Engineer: The target is the ribosomal silencing factor RsfS: MEKKVKMIVDAILEKKGLNTVVIDLTEISPFTDYFIITTGISSVQTNAIKENIYRKLKKTYKNVNIEGENAGVWILMDYGDVVVHIFQQEERERYSLESLWADGKVTYIGDEDVS

The starting binder is this nanobody: QVQLQESGGGLVQAGGSLRLSCAASGRTFERLSYGWYRQAPGKEREFVATISFLGSSSYADSVKGRFTISRDNAKNTVYLQMNSLKPEDTAVYYCAASAPLISGQRLGGEEYWDYWGQGTQVTVSS

Co-folded model of the target and the binder:
Amino acid sequence: MEKKVKMIVDAILEKKGLNTVVIDLTEISPFTDYFIITTGISSVQTNAIKENIYRKLKKTYKNVNIEGENAGVWILMDYGDVVVHIFQQEERERYSLESLWADGKVTYIGDEDVS
Amino acid sequence: QVQLQESGGGLVQAGGSLRLSCAASGRTFERLSYGWYRQAPGKEREFVATISFLGSSSYADSVKGRFTISRDNAKNTVYLQMNSLKPEDTAVYYCAASAPLISGQRLGGEEYWDYWGQGTQVTVSS
Repeated sequence: MEKKVKMIVDAILEKKGLNTVVIDLTEISPFTDYFIITTGISSVQTNAIKENIYRKLKKTYKNVNIEGENAGVWILMDYGDVVVHIFQQEERERYSLESLWADGKVTYIGDEDVS
Repeated sequence: QVQLQESGGGLVQAGGSLRLSCAASGRTFERLSYGWYRQAPGKEREFVATISFLGSSSYADSVKGRFTISRDNAKNTVYLQMNSLKPEDTAVYYCAASAPLISGQRLGGEEYWDYWGQGTQVTVSS
């Protein structure tokens, strides 16, 4: 689990994903163990993030369901035990998924390393 | 909370069409996934169709190509367009809603649905 999350986060950061958050749901959700939430500035960048995650994980984690690629405003990658949400900024602010799952344990990635 | 109200059921001849509606009130409609289930007399409730919060749809094999699920976020309404109806489609049809924010393909089991409507009767005569 830690390895899978780390691979996904690294793939996000390689494609300059912004405001990346990991939400640990293992004690509160029967449907998944982690949400990983990140932001791209355009549909090109959100799709680039999605493609890099897919490319990096496909050798080890074959089963994924992907939604929202065509619009690229909110892309979901569902690996079962980890669900990745890739947003453009306006859509992310509209839905505020962090506040909906506030009982989860939230880790903010790269706040200190803003480039 | 979410409240769901189905409408559009009725009596129709085999080969005909109906469109069911599910009006949703309460929480923000566009953050939810929706599904249609049906239950014939003496049978277990069975999956018919789902539409995810991102608009991705899935169908039971028995209805593929005949039924279409859709959503209208402006009207807070989910639709089930049922074409080429058969007597075997006779059932009470239930609308359901869920907020787990996972892929729509994983929403086939009843355990994922937090809210249910009261149902609408569809009767298909030969």

Where do they meet?

Analyst: With each chain numbered sequentially, CDR1 meets target Arg94 and Tyr95, and CDR2 covers target strand residues Glu67, Trp74 and Leu76. CDR3 spans the target's aromatic Phe31 and Phe35 and polar Asn65 and Asp78. All structures and binding outcomes here are computed rather than measured.

Engineer: The first trial changes binder arginine 31 to lysine, leucine 54 to valine, proline 100 to alanine and glycine 104 to arginine. The originals touch target Arg94, Tyr95, Glu67, Trp74 and Phe31. Is the binder less effective?

Analyst: Yes, it is predicted to be less effective. No reliable bound arrangement emerges, so the loss cannot be traced to one change.

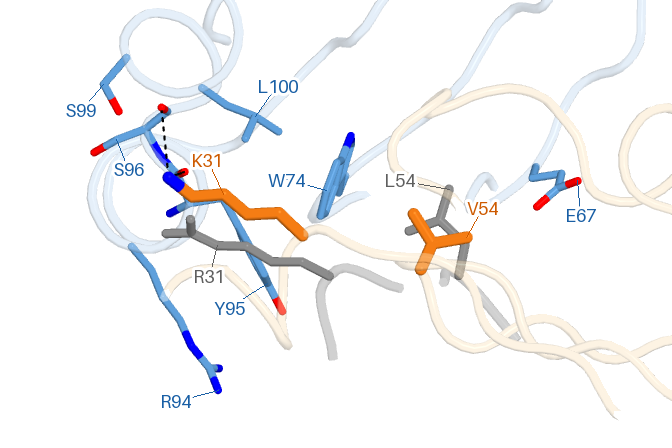
Arginine 31 to lysine and leucine 54 to valine near target Tyr95 and Trp74, with old side chains gray, new ones orange and target residues blue. These views use one predicted model apiece and draw its polar contacts as dashes; the discussion ignores those that don't recur across predictions.

Engineer: Assess glutamate 30 to methionine, arginine 31 to valine and tyrosine 112 to serine. The first two contact target Arg94 and Tyr95; the tyrosine rests on target Phe31.

Analyst: The variant is expected to lose affinity. Its placement is uncertain, though giving up a salt bridge, hydrogen bonds and aromatic packing together could explain the loss.

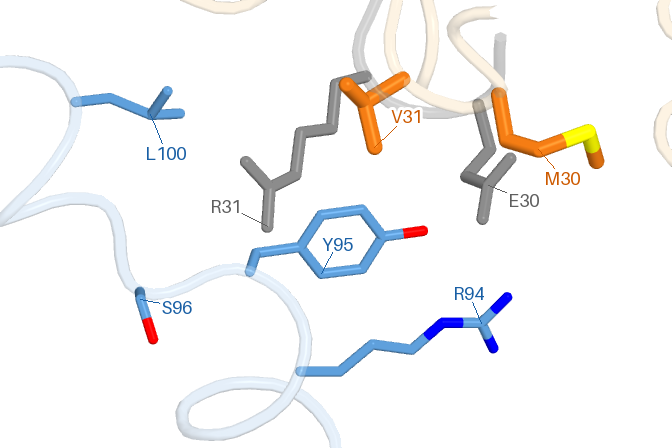
Arginine 31 to valine and glutamate 30 to methionine, overlaid on the earlier pose near target Arg94 and Tyr95.

Engineer: I only have budget for improvements. Do serine 56 to asparagine, leucine 101 to glutamine and arginine 106 to tyrosine qualify together? Their respective target partners include Glu67, Phe35 and Asp78.

Analyst: They don't; predicted binding goes down, without a dependable pose. A polar amide at a greasy site and a missing salt bridge are both suspects.

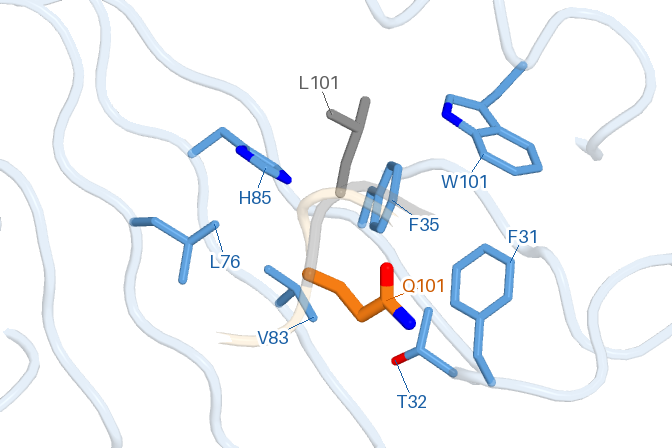
Leucine 101 to glutamine near target Phe35, Leu76 and His85.

Engineer: Binder Pro100 lies against target Phe31. Does proline 100 to histidine undermine the running best, still the starting design?

Analyst: No, it builds on it in the prediction and is kept. Histidine also meets target Phe31, perhaps suiting that ring better. Binder Ser103 gains hydrogen bonds to target Asn65 and Asp78 while losing one to Glu67, so loop adjustment may contribute.

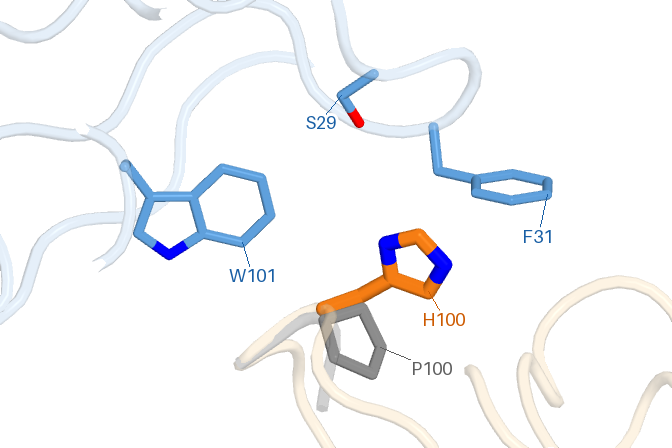
Proline 100 to histidine near target Phe31 and Trp101.

Engineer: Binder Arg31 now just leans on target Tyr95. Does arginine 31 to leucine make binding less effective?

Analyst: No, modelled binding is more effective, and the change stays. Leucine touches both Tyr95 and Trp74 on the target, suggesting that this aromatic patch suits a branched hydrocarbon.

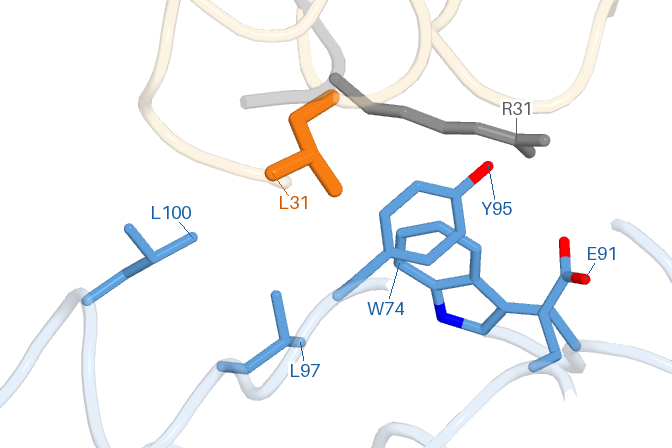
Arginine 31 to leucine near target Trp74 and Tyr95.

Engineer: Binder Ser103 hydrogen-bonds to target Asn65 and Asp78. Is serine 103 to leucine likely to gain or lose affinity?

Analyst: A large loss is predicted, and the binder cannot be placed reliably. Leucine lacks the hydroxyl and probably crowds this polar spot.

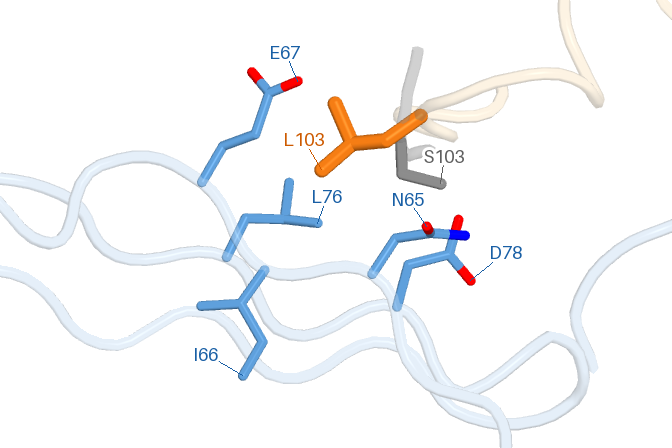
Serine 103 to leucine near target Asn65, Glu67 and Asp78.

Engineer: Does serine 103 to leucine earn my budget alongside leucine 54 to isoleucine and glutamine 105 to asparagine? Binder Leu54 touches target Glu67 and Trp74, and binder Gln105 touches target Asn65.

Analyst: It doesn't; computed binding falls sharply, again with no trustworthy pose. Leucine at 103 could account for that alone, so the others are hard to judge.

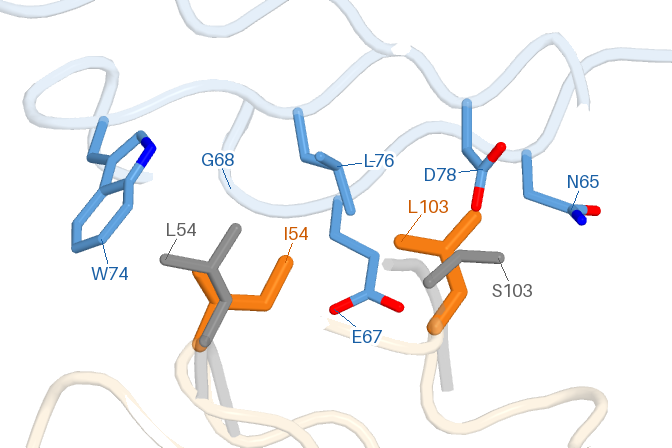
Serine 103 to leucine and leucine 54 to isoleucine, overlaid on the earlier pose near target Asn65, Trp74 and Asp78.

Engineer: Binder Ile102 only grazes target Thr32, Leu76, Asp78 and Val83. Does isoleucine 102 to arginine undermine the running best?

Analyst: Yes, predicted binding weakens. The arginine forms a salt bridge with target Asp78, but binder Ser103 loses its side-chain hydrogen bonds to target Asn65 and Asp78. The new pairing may disturb an existing network.

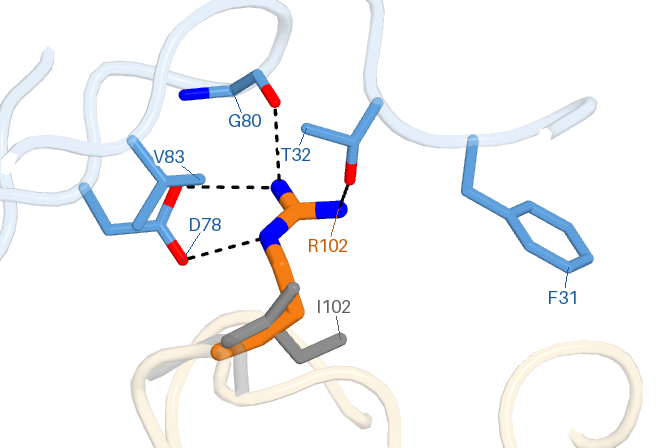
Isoleucine 102 to arginine near target Asp78 and Gly80.

Engineer: Take serine 57 to threonine, serine 58 to lysine and glycine 104 to alanine. Only the glycine has a steady contact, a backbone hydrogen bond to target Glu67. Is binding less effective?

Analyst: No, it is predicted to be more effective, and all three carry forward. Alanine keeps that bond, positions 57 and 58 still lack steady partners, and binder Ser56 gains a hydrogen bond to target Glu67. Alanine might stiffen the loop, but its contribution isn't isolated.

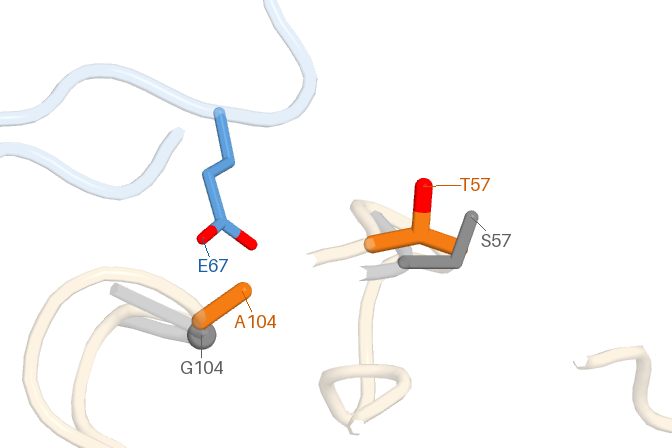
Glycine 104 to alanine and serine 57 to threonine, with target Glu67.

Engineer: Assess glutamate 30 to aspartate, tyrosine 34 to methionine, phenylalanine 53 to valine and leucine 54 to valine. The glutamate pairs with target Arg94 and touches Tyr95, the binder's tyrosine has no steady partner, and the other two cover target Trp74 and Leu76.

Analyst: Affinity is expected to rise, making this the running best. Binder Asp30 trades the salt bridge for a hydrogen bond to target Tyr95. Both valines touch target Trp74, and the one at 54 also reaches target Gly68. Smaller side chains may seat more closely, though no single change can take credit.

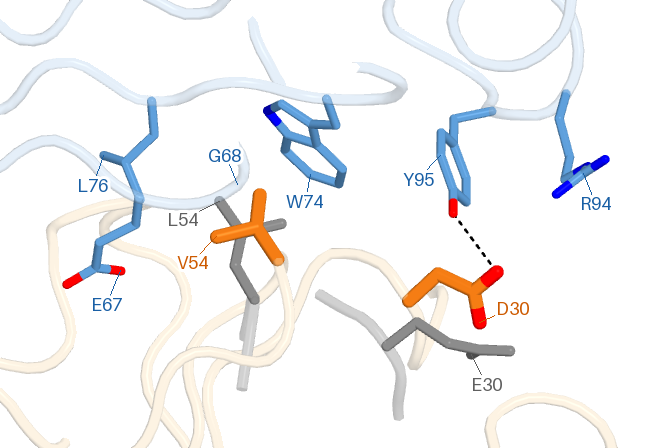
Leucine 54 to valine and glutamate 30 to aspartate near target Gly68, Trp74 and Tyr95.

Engineer: Does a trial of aspartate 30 to glutamate, serine 103 to leucine and arginine 106 to lysine merit my budget? The first two bond to target Tyr95, Asn65 and Asp78. The arginine pairs with target Asp78 and hydrogen-bonds to target Thr32 and the backbones of Phe31 and Gly80.

Analyst: It doesn't; modelled binding drops steeply. Positions 30 and 103 lose steady contact, and lysine keeps only the salt bridge, probably because it cannot spread hydrogen bonds as arginine does.

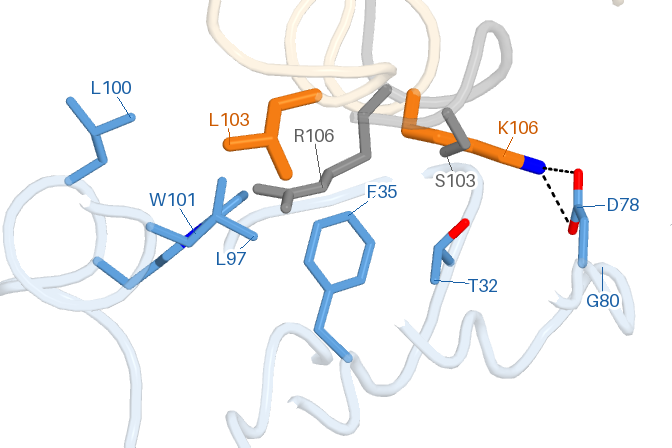
Serine 103 to leucine and arginine 106 to lysine near target Thr32 and Asp78, with the old binder overlaid on the new pose.

Engineer: Do aspartate 30 to phenylalanine, glutamine 105 to serine and arginine 106 to histidine undermine the running best? Their target partners include Tyr95, Asn65 and Asp78, respectively.

Analyst: Yes, severely, in the prediction. Phenylalanine touches target Tyr95 without a hydrogen bond, serine hardly reaches target Asn65, and histidine hydrogen-bonds to target Asp78 without the salt bridge. These losses may add up.

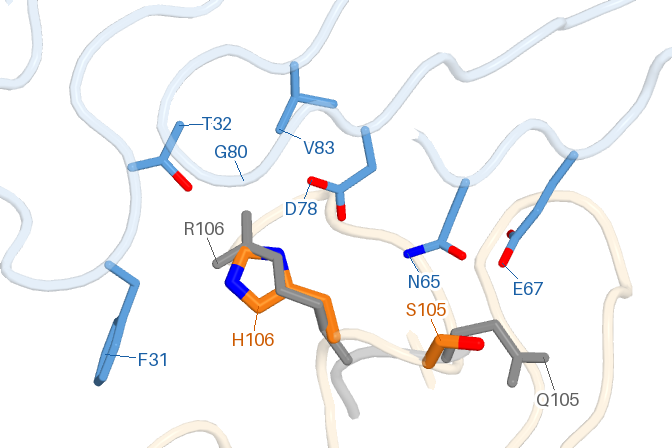
Arginine 106 to histidine and glutamine 105 to serine near target Asn65, Asp78 and Gly80.

Engineer: Consider leucine 31 to aspartate, valine 54 to proline, serine 56 to lysine and leucine 101 to phenylalanine. The serine touches target Glu67, and the others all meet target Trp74. Is the binder less effective?

Analyst: Yes, it is predicted to be far less effective, with no credible pose. Charge beside aromatic rings, a constrained backbone or crowding could each contribute.

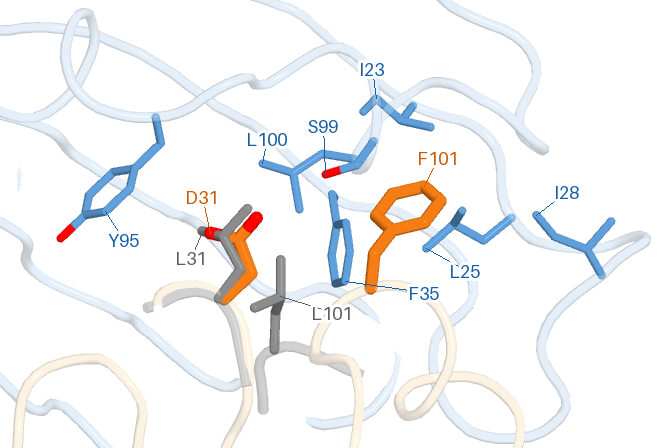
Leucine 101 to phenylalanine and leucine 31 to aspartate, overlaid on the earlier pose near target Phe35, Tyr95 and Leu100.

Engineer: Binder Asp30 touches and hydrogen-bonds to target Tyr95. Would aspartate 30 to serine gain or lose affinity?

Analyst: Likely neither; predicted affinity roughly holds, and aspartate stays. Serine keeps the contact without the hydrogen bond, suggesting that bond is dispensable.

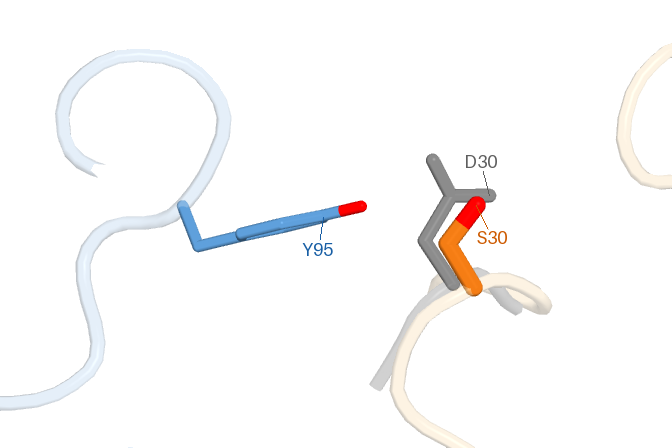
Aspartate 30 to serine beside target Tyr95.

Engineer: At that same contact with target Tyr95, does aspartate 30 to leucine qualify for my budget?

Analyst: It doesn't; computed binding goes down. Leucine touches the ring just as serine does, so contacts don't explain the difference. The position may prefer something small and polar.

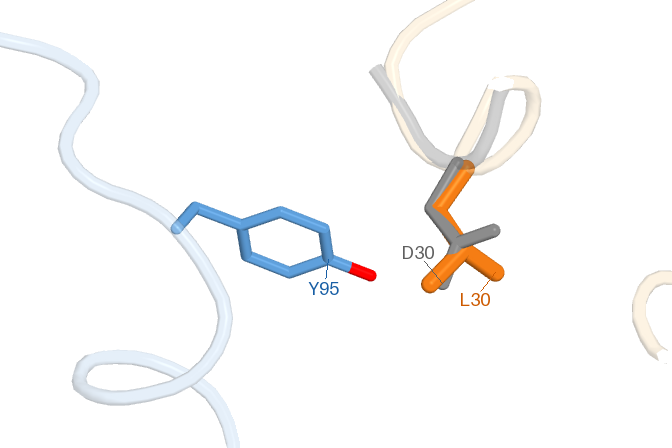
Aspartate 30 to leucine beside target Tyr95.

Engineer: Binder Arg106 links target Phe31, Thr32, Asp78 and Gly80. Does arginine 106 to tyrosine alone undermine the running best?

Analyst: Yes, predicted binding suffers. Tyrosine lies against target Asp78 and Gly80 without arginine's salt bridge or hydrogen bonds, and binder Ser103 loses its side-chain bonds to target Asn65 and Asp78. Packing alone seems insufficient here.

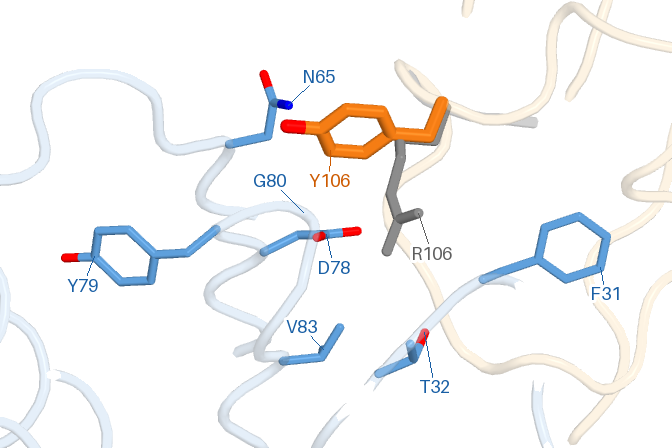
Arginine 106 to tyrosine near target Thr32, Asp78 and Gly80.

Engineer: Which design is best overall?

Analyst: The one from the tenth trial: QVQLQESGGGLVQAGGSLRLSCAASGRTFDLLSMGWYRQAPGKEREFVATISVVGSTKYADSVKGRFTISRDNAKNTVYLQMNSLKPEDTAVYYCAASAHLISAQRLGGEEYWDYWGQGTQVTVSS

It carries Asp30, Leu31, Met34, Val53, Val54, Thr57, Lys58, His100 and Ala104. It is predicted to bind far better than the start, with a confidently modelled interface.

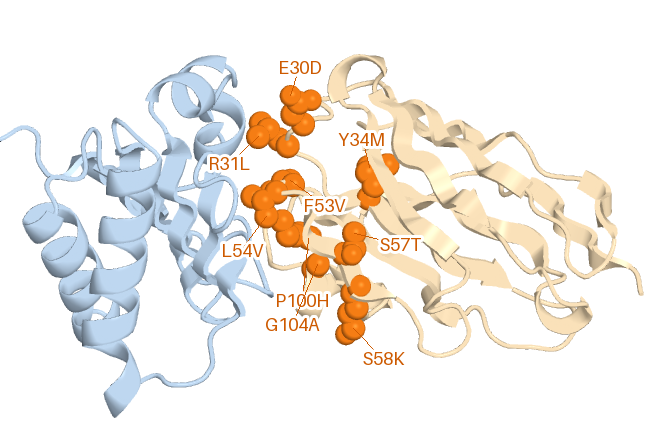
The final complex, with the target pale blue, the binder pale orange and side chains that differ from the start as orange spheres.

Engineer: What does this target want from a binder?

Analyst: The predictions favor a polar CDR3 network around target Asn65 and Asp78, with a small hydrogen-bonding serine at binder position 103 and arginine at 106. Beside it, they favor leucine at 31 against target Trp74 and Tyr95, and histidine at 100 against target Phe31. Binder Val53, Val54 and Leu101 complete the hydrophobic cover of target Trp74, though those positions change only in groups. Position 30 appears to suit a small polar residue.

They disfavor leucine at 30 or 103, replacing binder Arg106, and adding a competing arginine at 102. A new salt bridge may not repay the hydrogen bonds it displaces.